The target is the thiamine biosynthesis protein ThiS from Vibrio: MNEVVVTINDKLTNIGMESSLIEVLDEQGIPSEGCAIALNNKVIPKSKWNTIQIQKGDTLSVFRAIAGG

The starting antibody Fv, numbered sequentially along each chain, is: VH: QVELVQSGAEVKKPGESLKISCKGSGYTSDYYKDGWVRQAPGKGLEWMGEIVPILGTTEYSPSFQGQVTISADKSISTAYLQWSSLKASDTAMYYCARGLLWEDYFEYWGQGTLVTVSS VL: DIALTQPASVSGSPGQSITISCTGTSSDVDGLDYVSWYQQHPGKAPKLMIYEASKRASGVSNRFSGSKSGNTASLTISGLQAEDEADYYCSSEGDSDNSLVFGGGTKLTVL

Structure prediction before any mutation:
């Protein structure tokens, strides 16, 4: 199996096995600008987004503090 | 206008407890973090830890883990730094700082709270 | 954890340019893309000058610029003025998640 199930903003989501956080954002079409990301209730700094691997059963919360125009 | 206002200077004796505060105003986002930074007399800045009030989560520098407690009351935009038993080596200026969750820097800083611990 | 090494002091004359270095001791050179610089005058809180290695904070003079090369970030102040005399700190992410590290600080003297 090449995918695992995670939760993104309360939605069960299939992602590629061994995906980094930035790869998950790209797959889900989530822009990296103006967002904060929490992985299992822990905020992940942007400098770690390309190295943190997402595991089966992980929970991602995406916070958007900038309203779009 | 964004402001961080810290509680006043403290003169304490070793073994006493202390809780200092940092109240924010004019800040419009709930997606912020509050950090605490120590500066011993004549020394540099040391990051002690931070809290993310909307998540209720804290992070501590390894040097300060178990030495202090960081907490917040989100409803009044206030963060706290607390010691259960002060030591003379805790004599320092303590700054609070605020930044947005997605930032890796602190844009807003309090005026500092001088804590003096001496017999 | 990463350590950030700064010179203890630098000096320059009014009108000159000076550069303050901030060198990481870990092999993670990409972490320097998130270096910030703070200015601190005596008795005052730190003030954010530069973030993300090279971006100026709001209201900061264009005399202040930041850059990085390899494992070293640099703050450059051109057209040095007396009010630039202060302590300068770099900061970066630590090796641990959500940790922060400050450099030791650099005292800038304007002669």
């Amino acid at each position: 199996m090449n995918e695992v199930v995670v939760t993104i903003n309360d939605k069960l989501t299939n992602i590629g096995m061994e995906s980094s956080l930035i790869e998950v954002l790209d797959e889900q079409g989530i822009p990296s600008e103006g967002c904060a990301i929490a992985l299992n209730n822990k905020v992940i700094p942007k400098s770690k987004w390309n190295t943190i691997q997402i595991q089966k059963g992980d929970t991602l919360s995406v916070f958007r503090a900038i309203a779009g125009g | 206008q964004v402001e961080l206002v810290q509680s006043g200077a403290e003169v304490k004796k070793p073994g006493e407890s202390l809780k200092i505060s940092c109240k924010g105003s004019g800040y419009t986002s709930d997606y912020y973090k509050d950090g605490w930074v120590r500066q011993a007399p004549g020394k540099g800045l040391e990051w002690m830890g931070e809290i993310v009030p909307i998540l209720g989560t804290t992070e501590y520098s390894p040097s300060f883990q178990g030495q202090v407690t960081i907490s917040a009351d989100k409803s009044i935009s206030t963060a706290y730094l607390q010691w259960s038993s002060l030591k003379a080596s805790d004599t320092a200026m303590y700054y609070c700082a605020r930044g947005l969750l997605w930032e890796d820097y602190f844009e807003y800083w309090g005026q500092g709270t001088l804590v003096t611990v001496s017999s | 954890d990463i350590a950030l090494t700064q010179p203890a002091s630098v000096s320059g004359s009014p009108g000159q340019s000076i550069t303050i270095s901030c060198t990481g001791t870990s092999s993670d050179v990409d972490g320097l893309d998130y270096v910030s610089w703070y200015q601190q005058h005596p008795g005052k809180a730190p003030k954010l000058m530069i973030y993300e290695a090279s971006k100026r904070a709001s209201g900061v003079s264009n005399r202040f610029s930041g850059s990085k090369s390899g494992n070293t970030a640099s703050l450059t102040i051109s057209g040095l003025q007396a009010e630039d005399e202060a302590d300068y700190y770099c900061s970066s992410e630590g090796d641990s998640d959500n940790s922060l590290v400050f450099g030791g600080g650099t005292k800038l003297t304007v002669l």

All structures and binding effects here are model predictions, so experiments might show something different.

What does VH Leu101Ile do to a CDR-H3 residue that only grazes target Ala36 and Val43? The variant underperforms the starting design in silico. The model cannot place it reliably, perhaps because branching next to the backbone suits this loop poorly.

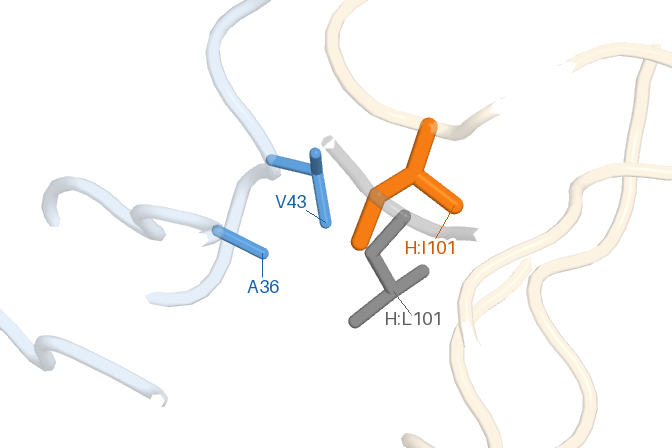
VH Leu101Ile, with the old side chain gray, the new one orange, and target Ala36 and Val43 blue. In every panel, a dashed line is a polar contact in that particular model; the description keeps to bonds found in a majority of the models.

How does VH Leu55Tyr fare in CDR-H2, where leucine rests against target Phe63? By the model, it is less likely to bind. No dependable pose emerges, but tyrosine may be too large or polar for this hydrophobic contact.

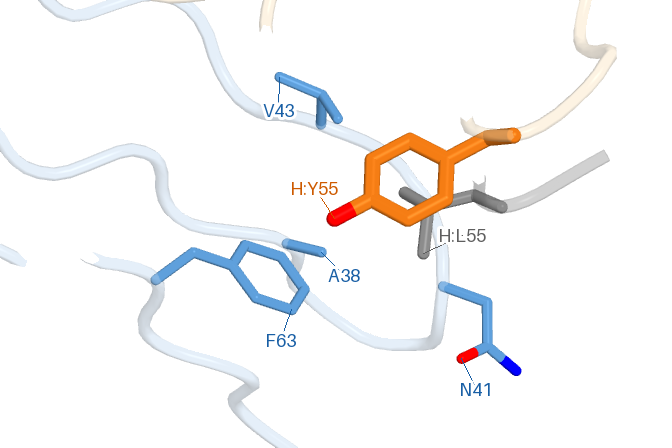
VH Leu55Tyr beside target Ala38, Asn41, Val43 and Phe63.

What about VH Ser29Phe, at a CDR-H1 position without steady target contact? It outperforms the start in silico and becomes the incumbent, the design that later variants build on.

Phenylalanine makes no steady contact either, so the effect is probably indirect. The pose shifts: target Lys46 gains a backbone hydrogen bond with VH Trp102 and a salt bridge with VH Glu103, while VH Asp104 hydrogen-bonds to target Ser47. VH Tyr31 and Leu55 leave target Phe63, and VL Glu93 leaves target Pro45.

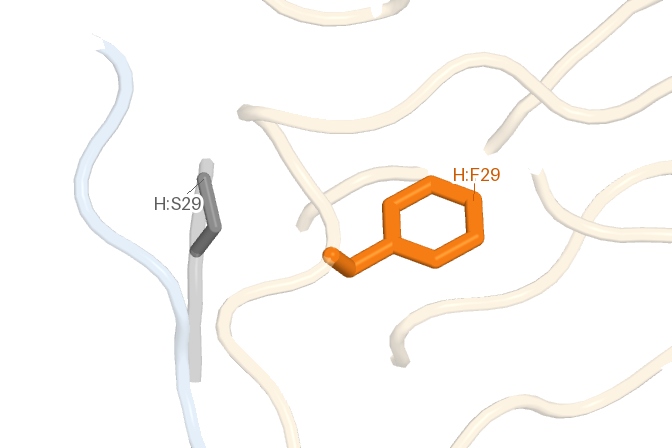
VH Ser29Phe, with the old binder laid onto the new pose and no target residue close enough to draw.

What happens when VH Asp104Tyr replaces that hydrogen-bond partner of target Ser47? The variant falls far below the incumbent in silico, with no trustworthy pose. A bulky ring probably fits badly where a short acid sat.

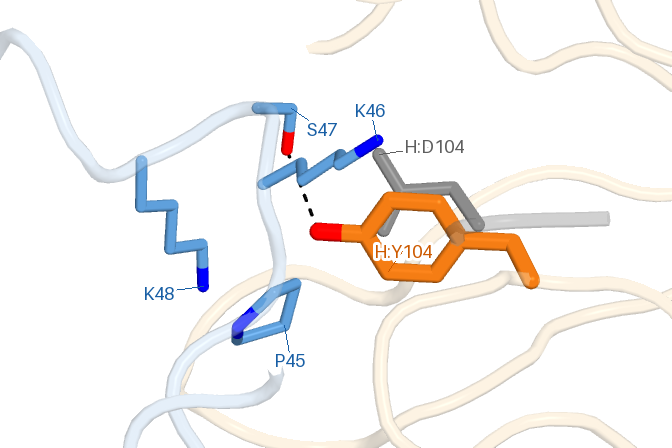
VH Asp104Tyr near target Pro45, Lys46, Ser47 and Lys48.

In CDR-L1, VL Tyr34 lies against target Lys46 and Ser47, so what does VL Tyr34Phe change? Predicted binding stays about level, and tyrosine is retained. Phenylalanine keeps both contacts, while VH Tyr31 picks up target Ala65. The hydroxyl appears dispensable.

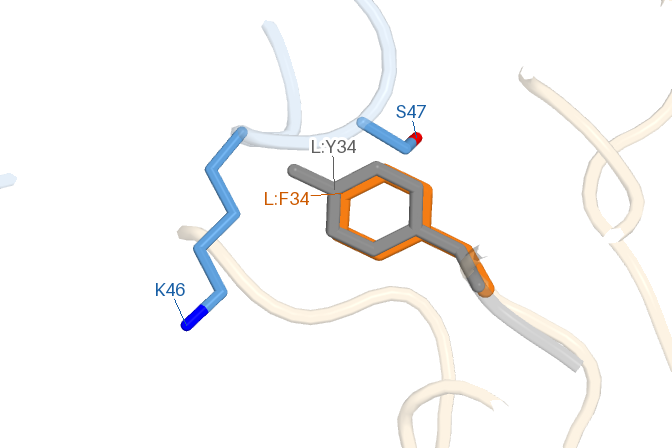
VL Tyr34Phe with target Lys46 and Ser47.

VH Trp102 covers target Gly34, Cys35, Ala36 and Ala65, and its backbone bonds to that of target Lys46. What comes of VH Trp102Gly? The model finds it more likely to bind, making it the incumbent.

Glycine keeps only the backbone bond. VH Tyr31, VH Tyr32 and VL Asn98 gain contact with target Phe63, Ile66 and Pro45, respectively. Meanwhile, VH Glu59 loses its salt bridge to target Lys42, VH Leu101 leaves target Phe63, and VH Asp104 releases target Ser47. Removing the indole may let neighboring loops settle more comfortably.

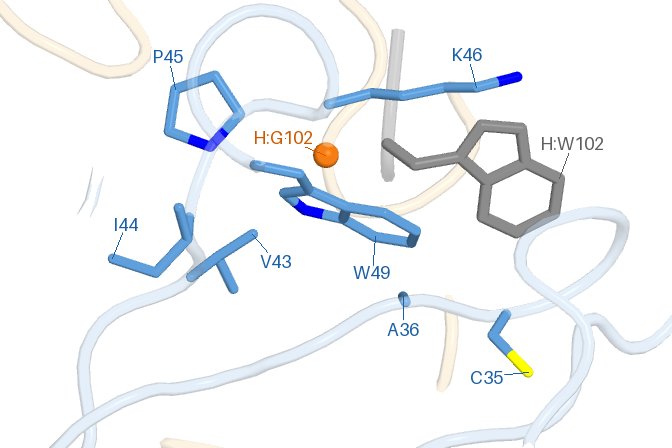
VH Trp102Gly amid target residues including Cys35, Ala36 and Lys46.

How does VL Glu93His do in CDR-L3, where glutamate now hydrogen-bonds to target Ser47? It underperforms in silico. Histidine leans on target Lys48 instead, VL Tyr34 gains contact with target Lys46, and VH Tyr31 loses target Phe63. The new packing apparently fails to repay those losses.

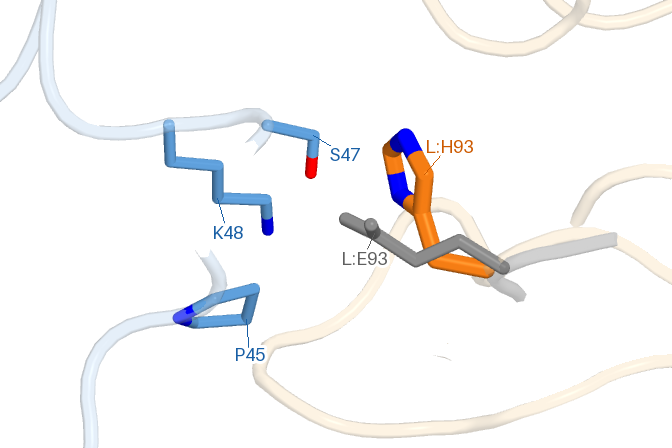
VL Glu93His alongside target Pro45, Ser47 and Lys48.

What is the effect of VH Val52Leu, which lengthens a CDR-H2 side chain touching target Val43? This variant is far less likely to bind, by the model. It has no reliable placement, suggesting little room for an extra carbon.

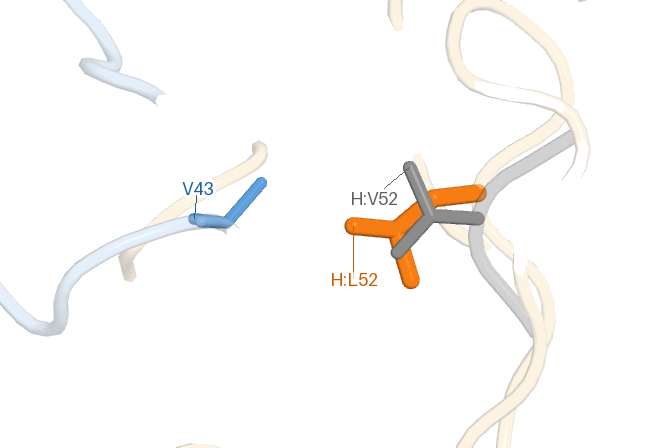
VH Val52Leu next to target Val43.

VL Asp97 contacts target Pro45 and forms a salt bridge with target Lys48. Where does VL Asp97Gly rank? It trails the incumbent in silico. Glycine merely brushes target Pro45, and the lost packing and charge pairing are plausible causes.

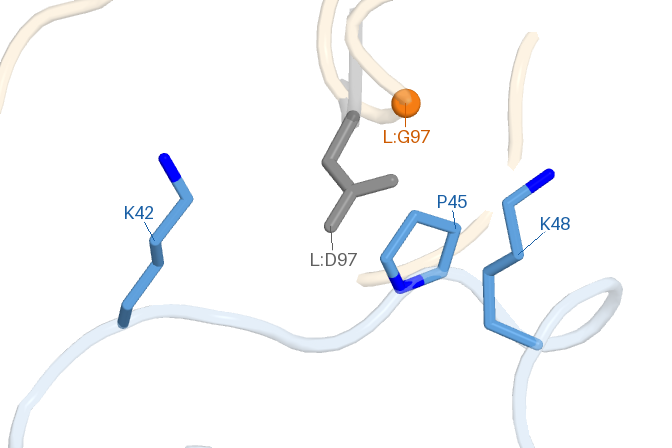
VL Asp97Gly with target Lys42, Pro45 and Lys48.

What if VH Gly102Phe adds a ring to the residue whose backbone bonds to target Lys46? The variant underperforms by a wide margin in silico and yields no convincing pose. Since glycine also beats tryptophan, this position seems to disfavor bulk.

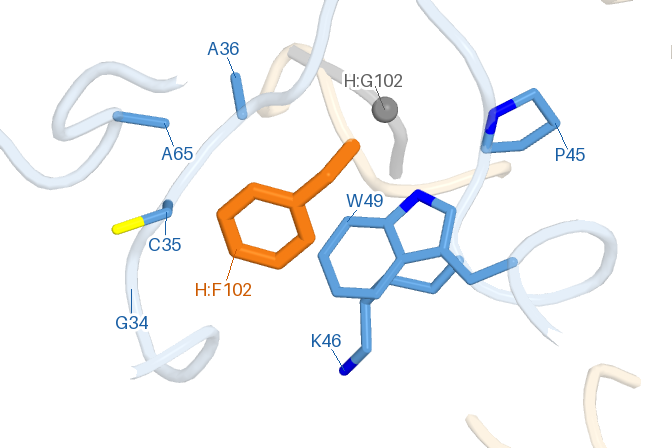
VH Gly102Phe among target residues including Gly34, Ala36, Lys46 and Trp49.

How does VL Glu93Pro compare, given glutamate's hydrogen bond to target Ser47? It outperforms the incumbent in silico and takes its place.

Proline nestles against target Ser47, which regains its hydrogen bond with VH Asp104. VL Tyr34 gains contact with target Lys46, and the VL Gly94 backbone bonds to target Lys48, though VH Leu101 loses target Ala36. Proline's rigid ring may hold CDR-L3 in a shape that suits this short target helix.

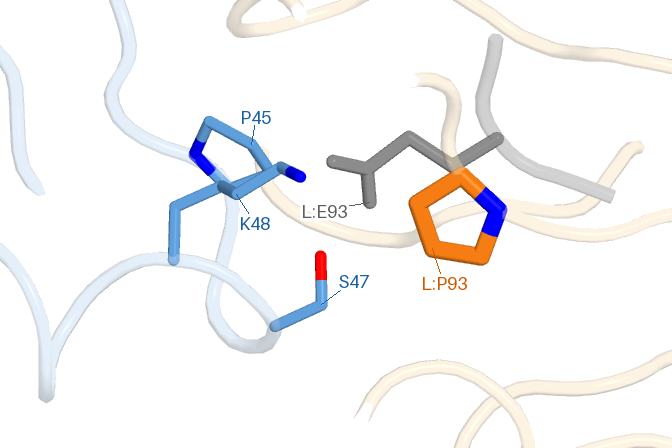
VL Glu93Pro beside target Pro45, Ser47 and Lys48.

What follows when VL Tyr34Asn swaps the ring lying against target Lys46 and Ser47 for a small amide? Binding becomes less likely, by the model.

Asparagine only skims target Ser47. VL Glu52 loses its salt bridge to target Lys46, and VL Pro93 and Gly94 lose their holds on the helix. VH Leu101 regains target Ala36 and VL Asp97 pairs with target Lys48, but these seem a poor exchange for the ring's support.

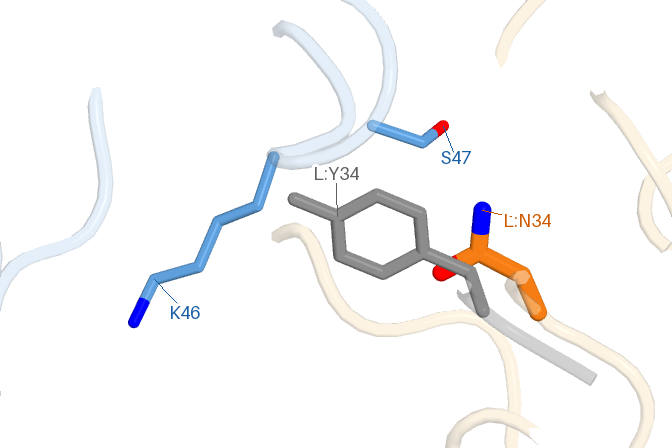
VL Tyr34Asn near target Lys46 and Ser47.

VL Gly94 bonds to target Lys48 through its backbone, so what does VL Gly94Asp bring? It underperforms in silico. That bond survives and the VL Asp97 backbone also bonds to the lysine, but VL Asn98 loses its hydrogen bond to the backbone of target Val43. Adding a side chain may distort the loop.

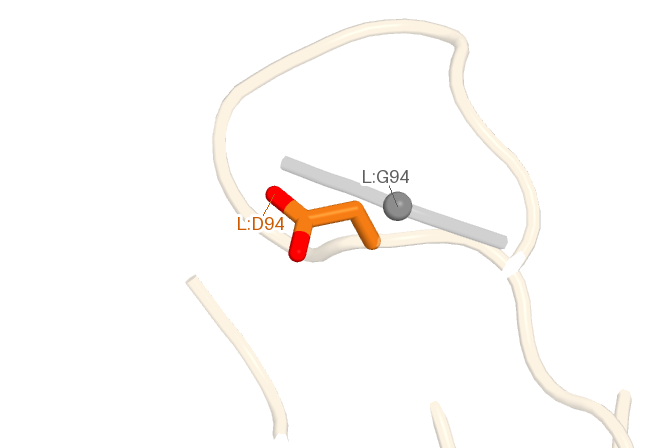
VL Gly94Asp, with no target residue near enough to draw.

What about VH Phe29Ser, which restores the starting residue where phenylalanine has no steady target contact? By the model, this variant is more likely to bind, and it becomes the incumbent.

Serine lightly touches target Ile66. VH Leu101 gains packing against target Ala36, Val43 and Phe63, while VH Ile54 leaves that phenylalanine. The opposite substitution helped earlier, so the preference probably depends on the intervening changes at VH 102 and VL 93. Direct contacts at VH 29 explain neither result.

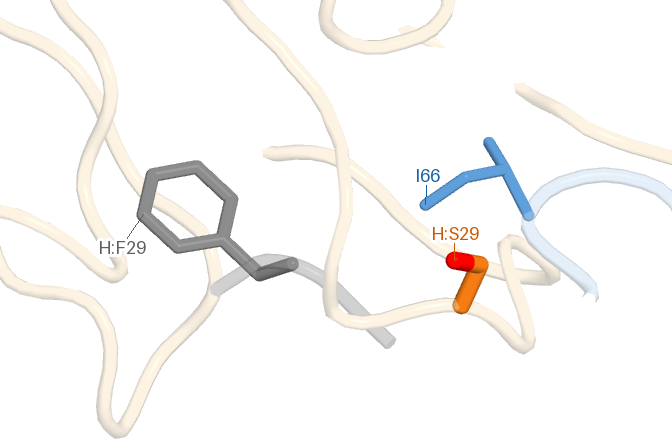
VH Phe29Ser near target Ile66, with the old binder laid onto the new pose.

With VH Leu101 now spanning target Ala36, Val43 and Phe63, how does VH Leu101Ala fare? In silico, it underperforms.

Alanine reaches only target Val43, although VH Leu100 picks up target Gly34 and Ala36. VH Tyr31, VH Glu103 and VL Gly94 lose their links to target Ile66, Lys46 and Lys48, respectively, and VL Lys55 comes near the like-charged target Lys46. Alanine is probably too small to seat the loop on this patch.

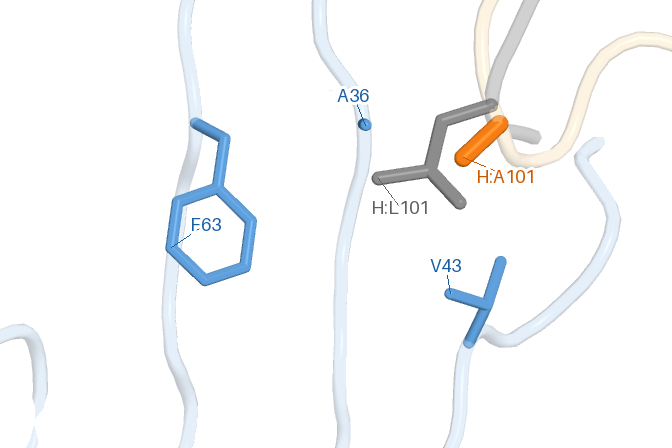
VH Leu101Ala with target Ala36, Val43 and Phe63.

What does VL Glu52Asp do to a CDR-L2 acid that pairs with target Lys46? The model rates it about as likely to bind, so glutamate stays. The shorter aspartate makes no steady contact, suggesting that this salt bridge contributes little.

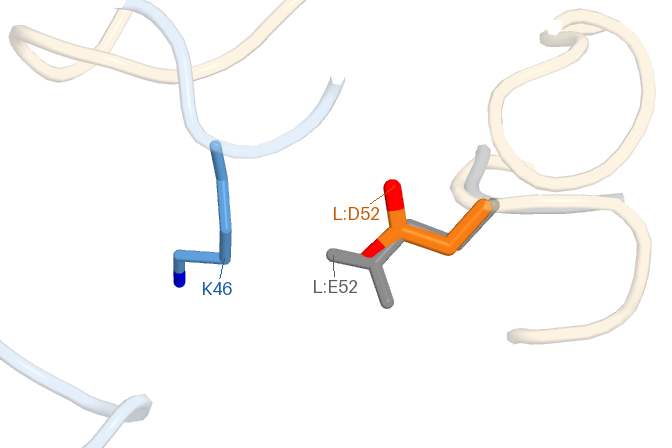
VL Glu52Asp and target Lys46.

How does the charge reversal VL Asp95Arg play out, where aspartate just brushes target Lys48? It roughly ties in silico and is not carried forward. Arginine's contact is equally faint, so charge probably matters little here.

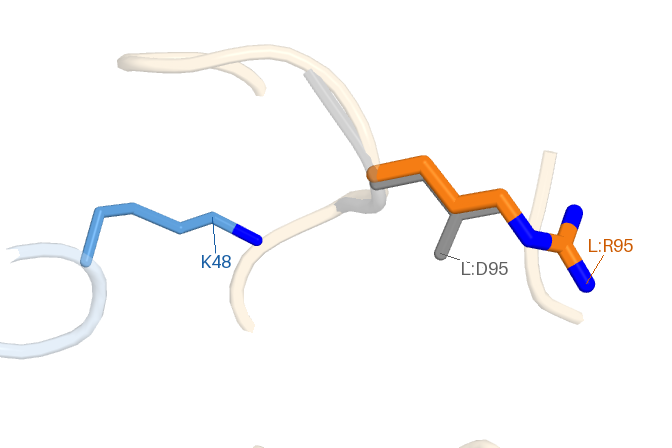
VL Asp95Arg beside target Lys48.

What happens when VL Tyr34Gln puts a longer amide in place of the ring against target Lys46 and Ser47? It underperforms heavily in silico. Glutamine keeps only target Ser47, while VH Leu101, VL Glu52 and VL Pro93 lose target Phe63, Lys46 and Ser47, respectively. With phenylalanine tolerated and both amides penalized, the aromatic ring appears to be what counts.

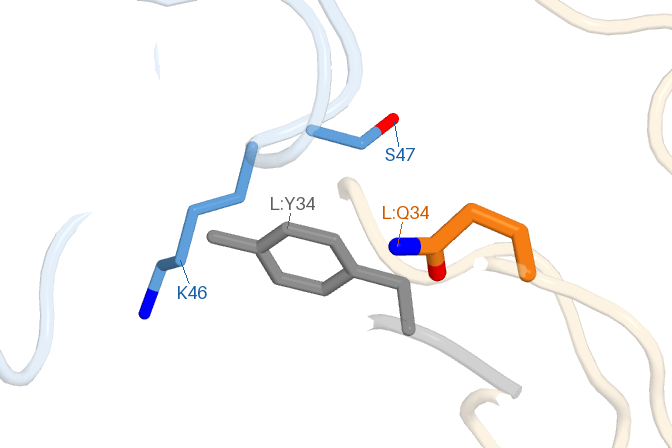
VL Tyr34Gln alongside target Lys46 and Ser47.

The best design overall carries VH Trp102Gly and VL Glu93Pro, with VH 29 back at serine. By the model, it is far more likely to bind than the start, though its interface is predicted with only moderate confidence.

Its sequence is: VH: QVELVQSGAEVKKPGESLKISCKGSGYTSDYYKDGWVRQAPGKGLEWMGEIVPILGTTEYSPSFQGQVTISADKSISTAYLQWSSLKASDTAMYYCARGLLGEDYFEYWGQGTLVTVSS VL: DIALTQPASVSGSPGQSITISCTGTSSDVDGLDYVSWYQQHPGKAPKLMIYEASKRASGVSNRFSGSKSGNTASLTISGLQAEDEADYYCSSPGDSDNSLVFGGGTKLTVL

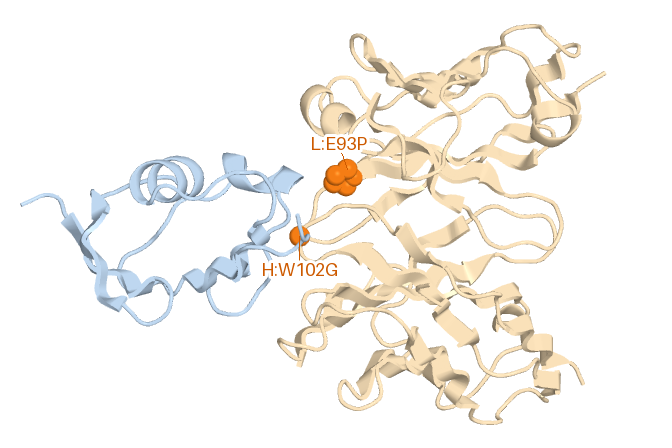
The whole final complex, with the target pale blue, the binder pale orange, and VH Trp102Gly and VL Glu93Pro marked by orange spheres.

Against ThiS, the predictions favor a binder that engages both a hydrophobic patch and a short helix. The patch, target Ala36, Val43, Phe63 and Ile66, takes closely fitted side chains: VH Tyr31, Val52, Leu55 and Leu101. The helix, target Lys46 to Lys48, takes an aromatic ring at VL 34, proline at VL 93, acids at VH 103 and 104, and backbone hydrogen bonds from VH Gly102 and VL Gly94. Between them, VL Asn98 bonds to the backbone of target Val43 and rests against target Pro45.

The predictions disfavor bulky rings at VH 55, 102 and 104, a longer side chain at VH 52, and a smaller or differently branched one at VH 101. They also argue against amides at VL 34, histidine at VL 93, aspartate at VL 94 and glycine at VL 97. Because VL 52 can give up its salt bridge and VL 95 can reverse its charge with little predicted effect, fit and loop shape look like better guides than placing an acid near every target lysine.